# Designing a nanobody against translationally-controlled tumor protein

The target was a metazoan translationally-controlled tumor protein homolog.

Target sequence: MKIYKDLLTGDEMFTDSYPMKLVDDCIYEVTGKHVTRKVGDIVLAGANPSAEEADEGTEDAAESGVDIVLNQRLSEIGFLQDKKQFQGWLKDYMKLLSKKLEEQSPDKVADFKKRIQPAVVKLMQRHGDFQFFTGESMNAAEGMVAMCEYRNIGGVDTPIMSFFKDGLIEEKV

Starting nanobody, numbered sequentially along the chain: QLQLVESGGGLVQAGGSMRLSCAASRNVFLYGMGWHRQAPGKQRELVAKIFLELTDYADSVKGRFTISRDNTKNTVYLQMNSLKVEDTAVYYCAAEDVVSGQRYWGQGTQVTVSS

Predicted structure:
Amino acid sequence: MKIYKDLLTGDEMFTDSYPMKLVDDCIYEVTGKHVTRKVGDIVLAGANPSAEEADEGTEDAAESGVDIVLNQRLSEIGFLQDKKQFQGWLKDYMKLLSKKLEEQSPDKVADFKKRIQPAVVKLMQRHGDFQFFTGESMNAAEGMVAMCEYRNIGGVDTPIMSFFKDGLIEEKV
Amino acid sequence: QLQLVESGGGLVQAGGSMRLSCAASRNVFLYGMGWHRQAPGKQRELVAKIFLELTDYADSVKGRFTISRDNTKNTVYLQMNSLKVEDTAVYYCAAEDVVSGQRYWGQGTQVTVSS
């Protein structure tokens, strides 16, 4: 099993257990599904019994959302729904990522610049279709933001989460 | 490397308008583009900057100047309205590669505002 972690924060963003494809040699498009599940299945593994006083209502306590978001504990952020805020984030992220890549593989920075341009153009065209998520550390200032959109696949509105390939490191477990 | 060529400067009366252009020699989509100016005896100062659709302006020009870009022509514009004598300066186009941090300058174009 491969874990794809944010190169800058170390947050676990997704795994190879999800269907995924590489677009423009630059963006991993990871296919999720909308799920509903009990919160207690996650919280009660070694949980404090005092939380169970709210549990008399927890038979109604369920979580729903994109499985990737729930499993990887990603957090939705609303301020990037503003296009200018997203452009500001993107500028800062490109700078941080390219600095990190230059430190590790300086000969790959020129290639990164060429590949990322068409990907950014396509992302900007679809900005209004995205919900935005940080990793578990909630560090949008210094980390990747995942972009979730819905596509009709076989008659089903299917969540597709986009991640920057060059902002990820793979860890085999 | 990247070359920037300004045009559109000249003489204009106070209260008038002028549009500056800056043509880039290659794709500048992922560049922070901007205009700076330098009046005689003064330091060069930022006037306006643009990255994608994100713009910012010096306080002295807010509401009078507008920066824009045409990515199909690799060109950045500065529309200057309600010009004042204090706007008299050499105007320089600047580009910053946001990936590498490298900065490039044009040769400048003179703007003279007469009273």

Every structure and binding outcome here is a computed prediction, with no experimental measurement behind it.

## Candidate 1: F51->T/D97->Y

The starting binder had no reliable pose, so neither F51 in CDR2 nor D97 in CDR3 had known partners. F51->T/D97->Y left it a weaker binder by prediction. The variant could not be placed reliably either, so no contacts explained the drop. The start remained the working design.

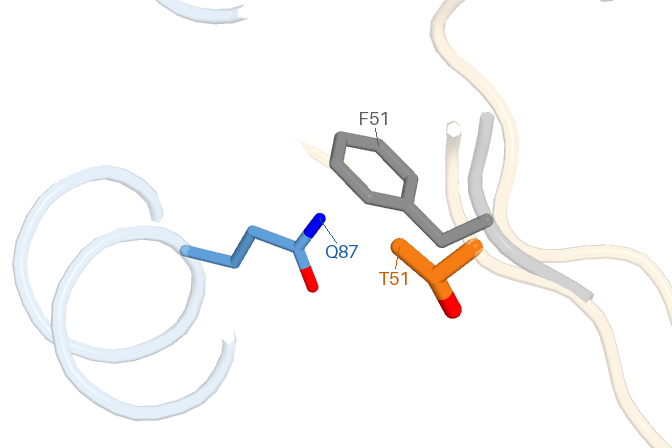
F51->T near target Q87, with the old binder overlaid on the new pose, the old side chain gray, the new one orange and target residues blue. Only one of the repeated predictions is pictured each time, with dashes for its possible hydrogen bonds; the text counts only contacts that most of the models share.

## Candidate 2: N27->L/F51->Y

Binder N27 in CDR1 became hydrophobic and F51 gained a hydroxyl, again without known contacts to start from. Predicted binding deteriorated. The pose stayed uncertain, leaving the cause open, and both substitutions were dropped.

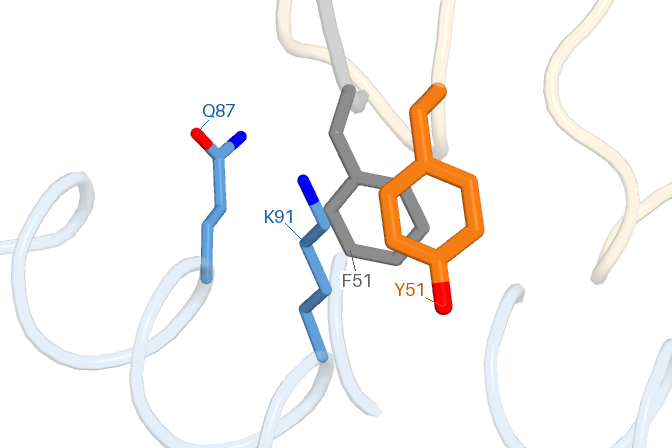
F51->Y beside target Q87 and K91.

## Candidate 3: F29->I/L52->M/V98->I

One hydrophobic residue in each binder loop changed shape, none with an established partner. Benchmarked against the working design, this variant ranked far higher for predicted binding and replaced it.

A credible pose emerged on the target's helices. Binder I29 rested on target Q117 and V121, M52 on Q87 and M124, and I98 on K91, M94 and K95. A better nonpolar fit probably helped, though no single substitution could take the credit.

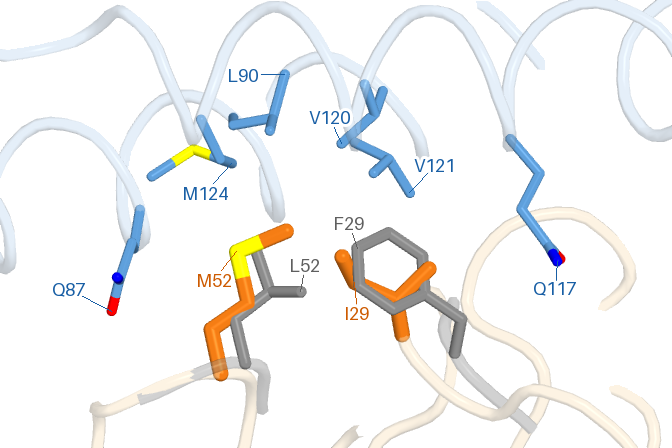
L52->M and F29->I among target Q87, Q117, V121 and M124.

## Candidate 4: E53->T/D97->R

Binder E53 had a salt bridge with target K83 and a backbone hydrogen bond to Q87, while binder D97 paired with target K113. Next to the working design, the variant was predicted to bind far worse. It had no dependable pose. Removing acids that faced lysines, and making one positive, plausibly spoiled the charge match.

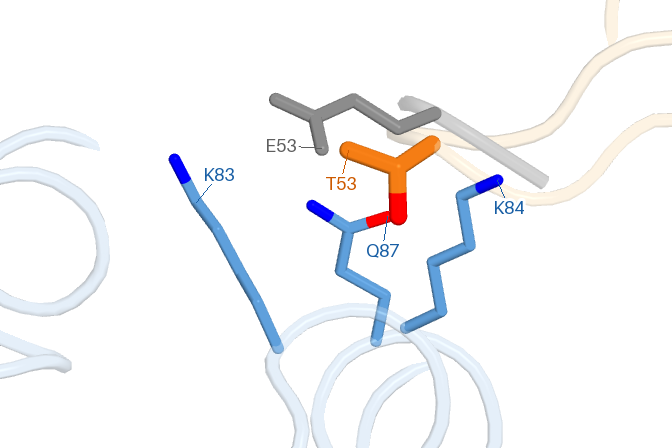
E53->T overlaid on the earlier pose, near target K83, K84 and Q87.

## Candidate 5: G32->E/R103->T

Neither G32 nor R103 of the binder had a consistent target contact. With G32->E/R103->T, the modelled interface bound better, and both substitutions were carried forward.

The new E32 formed a salt bridge with target K91, the likeliest source of the gain, since T103 still had no regular partner. Nearby, binder F51 picked up target Q87, and binder L54 traded packing against K84 and Q87 for a backbone hydrogen bond to Q87.

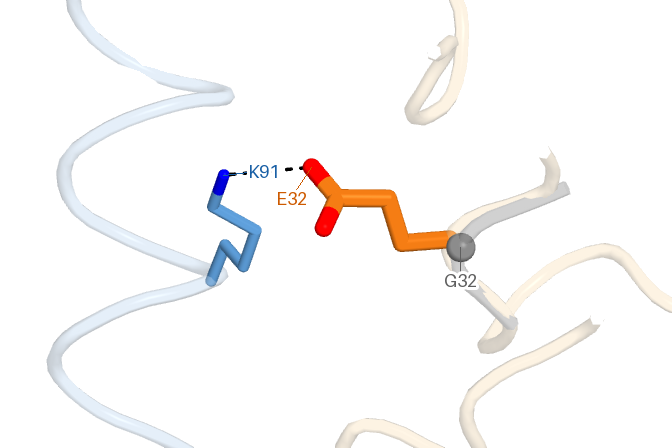
G32->E beside target K91.

## Candidate 6: F51->I/E96->I/I98->V

Binder F51 lay against target Q87 and K91, E96 paired with target K95, and I98 covered target K91, M94 and K95. The substitutions left a far weaker predicted binder, with no settled pose. Shrinking packing side chains while removing a salt bridge probably took away too much support.

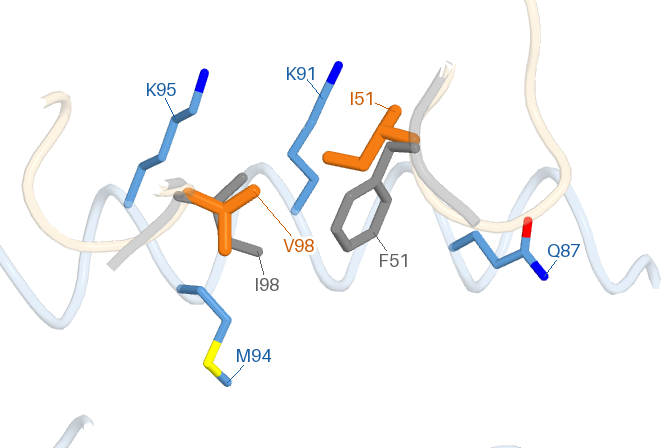
I98->V and F51->I overlaid on the earlier pose, with target Q87, K91, M94 and K95.

## Candidate 7: L30->H/F51->S

Binder L30 sat against target I116, Q117 and V120, and binder F51 against Q87 and K91. Predicted binding deteriorated sharply after the substitutions, and the nanobody could no longer be placed with confidence. Both replacements were more polar, and likely ill suited to covering the nonpolar parts of those target residues.

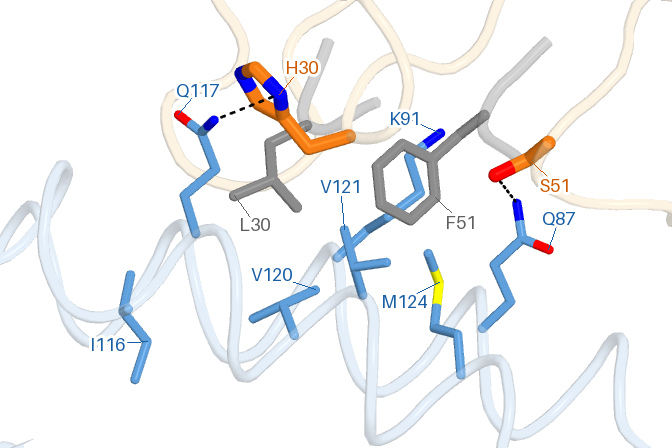
L30->H and F51->S with target Q87, K91, I116, Q117 and V120.

## Candidate 8: N27->F/L30->T/E32->R

In CDR1, N27 hydrogen-bonded to target Q117, L30 occupied the patch around target V120, and E32 paired with target K91. Against the working design, the variant ranked far lower for predicted binding.

No trustworthy pose remained. Each change had a plausible cost: phenylalanine cannot make that side-chain hydrogen bond, threonine offers less hydrophobic surface, and arginine would repel the lysine.

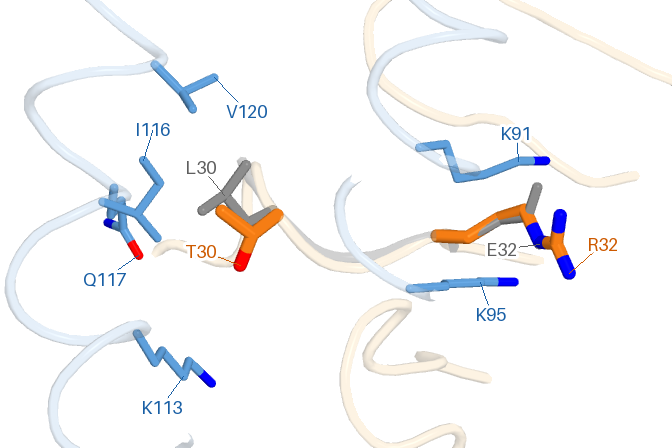
L30->T and E32->R overlaid on the earlier pose, near target K91, I116, Q117 and V120.

## Candidate 9: Y31->E/D97->K

Both binder residues engaged target K113, Y31 through a hydrogen bond and D97 through a salt bridge. Compared with the working design, the variant was expected to bind far worse.

E31 made its own salt bridge with K113, but K97 put a positive charge beside that same lysine, and binder V99 lost target F112. The new pairing apparently could not make up for the charge reversal.

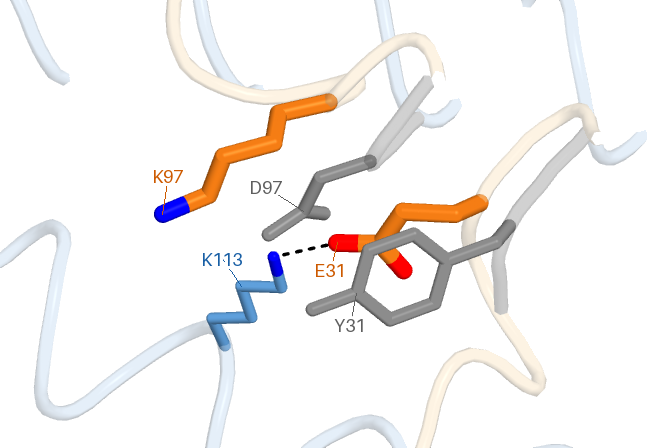
D97->K and Y31->E around target K113.

## Candidate 10: M52->N/I98->L

Binder M52 touched target Q87 and M124, while binder I98 touched K91, M94 and K95. For this variant, the computed interface bound far worse.

N52 kept the same neighbors, although a short amide is probably a poorer partner for methionine. L98 no longer reached M94, and hydrogen bonds from binder N27 to target Q117 and binder V99 to target S98 disappeared. Modest changes seemed to loosen the fit elsewhere.

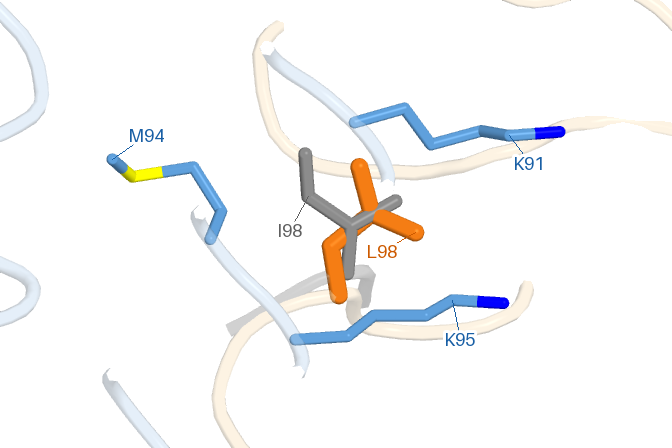
I98->L beside target K91, M94 and K95.

## Candidate 11: V28->Q/V99->L

Binder V28 had no lasting contact, while V99 leaned on target F112 and K113 and made a backbone hydrogen bond to S98. V28->Q/V99->L gave a stronger predicted binder, which became the working design.

Q28 took over from binder N27 in hydrogen-bonding to target Q117. L99 kept the backbone bond and nestled against target M94, S98 and K113. Binder I29 gained target V120, and L30 reached target M94 as I98 let go of it. Either longer side chain, or both, may have improved the fit.

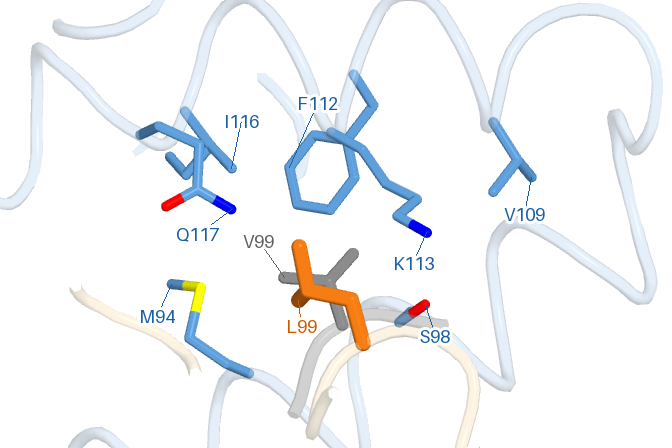
V99->L among target M94, S98, F112 and K113.

## Candidate 12: F51->W/I98->Y

Bulkier aromatics replaced binder F51, which met target Q87 and K91, and binder I98, which met K91 and K95. Predicted binding fell steeply.

W51 added target L90 and Y98 added target M94, but CDR1 paid a price. Its Q28 lost the hydrogen bond to target Q117, I29 lost V120, and L30 lost M94. The larger rings may have gained their contacts by displacing that loop.

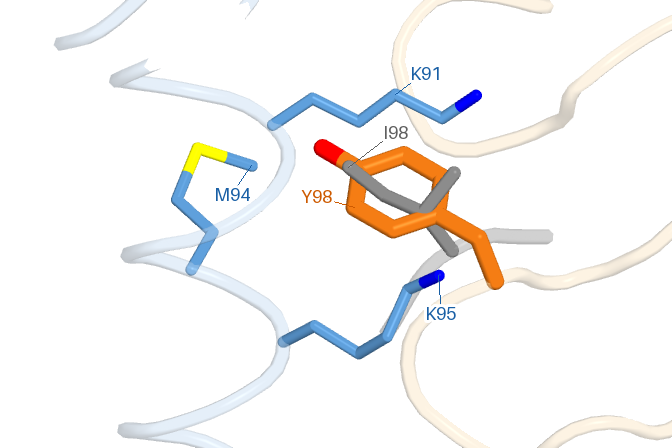
I98->Y beside target K91, M94 and K95.

## Candidate 13: F51->L/I98->F

The same binder residues, both flanking target K91, exchanged aromatic and aliphatic character. Benchmarked against the working design, the variant ranked far lower for computed binding.

The pose moved, with L51 on target Q87 and M124 and F98 spread across target L90, K91, M94, V120 and M124. CDR1 lost the same contacts as in candidate 12, again suggesting that a ring at position 98 competed with that loop.

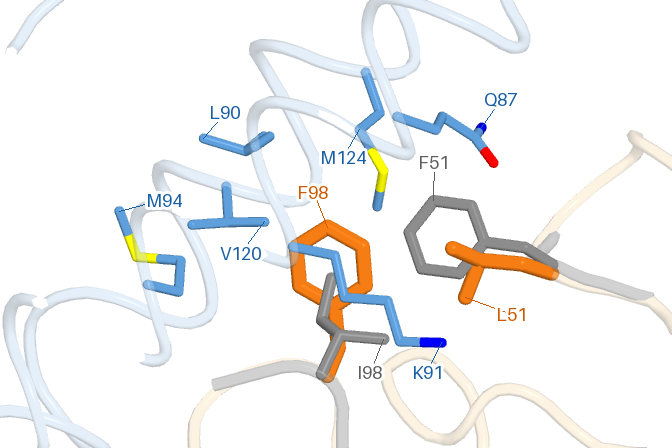
I98->F and F51->L with target Q87, L90, M94 and M124, the old binder overlaid on the new pose.

## Candidate 14: L30->N/E53->Y

Binder L30 now lay on target M94, Q117 and V120, and binder E53 still held K83 and Q87. Next to the working design, the variant was predicted to bind far worse. Its placement became uncertain, perhaps because it gave up hydrophobic packing in one loop and a salt bridge in another.

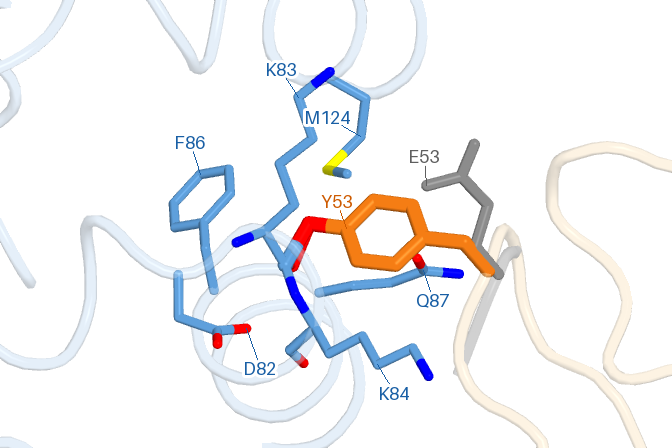
E53->Y near target K83, K84 and Q87.

## Candidate 15: E32->D/M52->T/D97->R

Binder E32 paired with target K91, M52 covered target Q87 and M124, and D97 by now only grazed target K113. With these substitutions, the modelled interface bound far worse.

D32 preserved the salt bridge, but the nanobody shifted. T52 made only glancing contacts, R97 lay against target Q117, and binder I29 left target V120 and V121. Lost hydrophobic packing was a likely contributor.

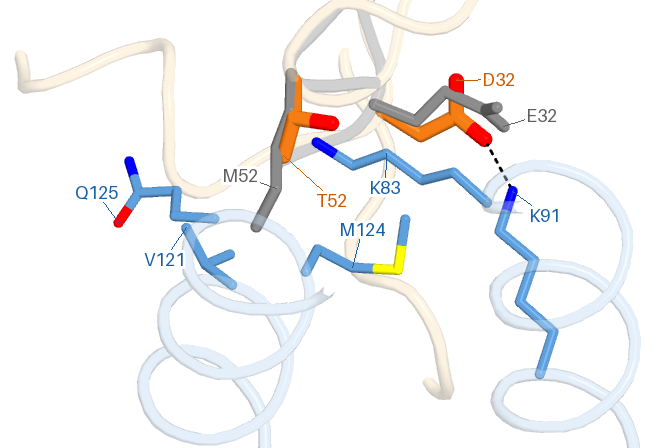
M52->T and E32->D with target K83, K91, V121 and M124, the old binder overlaid on the new pose.

## Candidate 16: L30->N/S100->Q

Binder L30 covered target M94, Q117 and V120, whereas S100 merely brushed target K113. L30->N/S100->Q left the nanobody a far weaker binder by prediction.

Q100 gained a hydrogen bond to K113, but N30 kept only a faint contact with Q117, and binder Q28 lost its hydrogen bond there. The added polar contact apparently could not replace the leucine's packing.

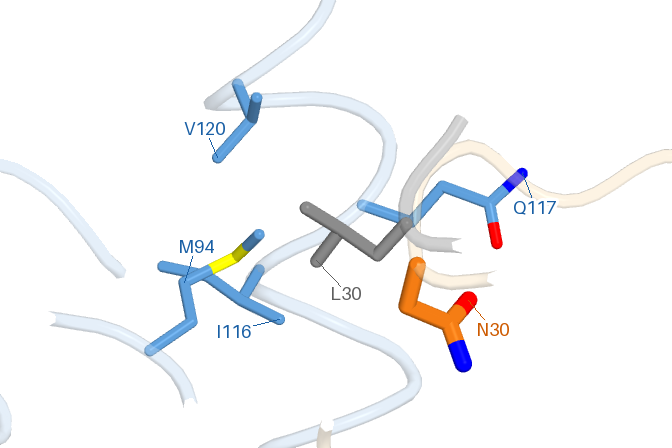
L30->N among target M94, I116, Q117 and V120.

## Candidate 17: I29->L/L99->D

Binder I29 rested on target V120 and V121, and binder L99 on M94, S98 and K113. Predicted binding deteriorated greatly.

L29 left the valines for target Q117, while D99 formed a salt bridge with K113 but lost M94. Binder L30 also slipped off V120. Pairing with a lysine seemed a poor trade for the hydrophobic contacts lost across both loops.

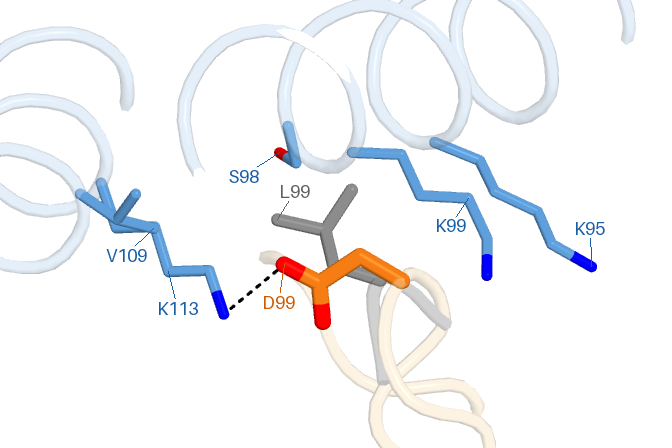
L99->D with target K95, S98 and K113, the old binder overlaid on the new pose.

## Candidate 18: L30->H/M52->K

Binder L30 contacted target M94, Q117 and V120, and binder M52 contacted Q87 and M124. Against the working design, the variant ranked far lower for predicted binding.

It adopted another pose, with H30 hydrogen-bonding to target D92 and the G88 backbone, and K52 forming a salt bridge with D92. The polar replacements probably no longer suited the original hydrophobic patch.

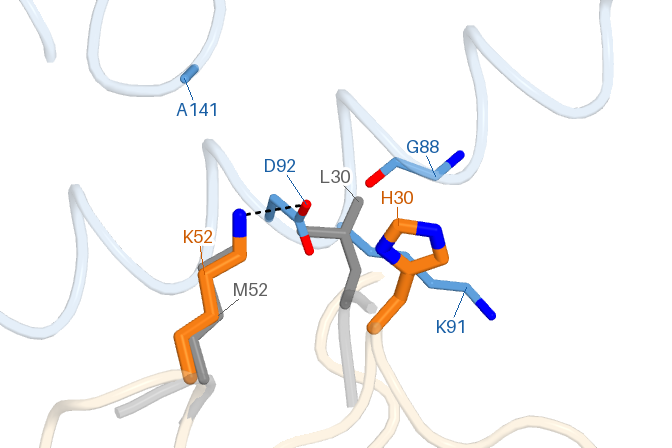
L30->H and M52->K with target G88, K91 and D92, the old binder overlaid on the new pose.

## The best design

Candidate 11 was the best overall, carrying V28->Q/F29->I/G32->E/L52->M/V98->I/V99->L/R103->T. It was predicted to bind far better than the start, with a confidently modelled interface.

Final sequence: QLQLVESGGGLVQAGGSMRLSCAASRNQILYEMGWHRQAPGKQRELVAKIFMELTDYADSVKGRFTISRDNTKNTVYLQMNSLKVEDTAVYYCAAEDILSGQTYWGQGTQVTVSS

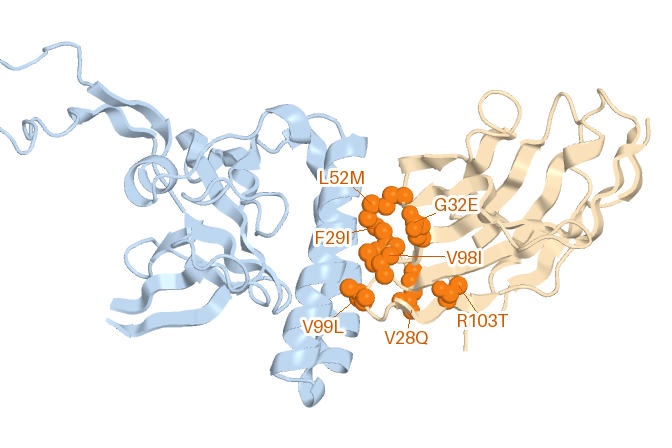
The final complex, with the target pale blue, the binder pale orange and side chains that differ from the start as orange spheres.

## What this target wants from a binder

The predictions favor medium-sized hydrophobic side chains against target M94, V120, V121 and M124, supplied here by binder I29, L30, M52 and L99. Binder F51 and I98 extended that packing along target Q87, K91 and K95. Because substitutions always came in groups, each positional preference is an inference.

Around this core, the predictions favor acids facing lysines: binder E32, E53 and E96 opposite target K91, K83 and K95, respectively, with D97 near target K113. They also favor a hydrogen-bond partner for target Q117, such as binder Q28.

They argue against polar residues at binder positions 30 and 52, positive charges at 32 and 97, an acid at 99, and rings at 98. Every candidate that replaced binder F51 also fared worse. New contacts were repeatedly a poor bargain when CDR1 lost its hold on the target in exchange.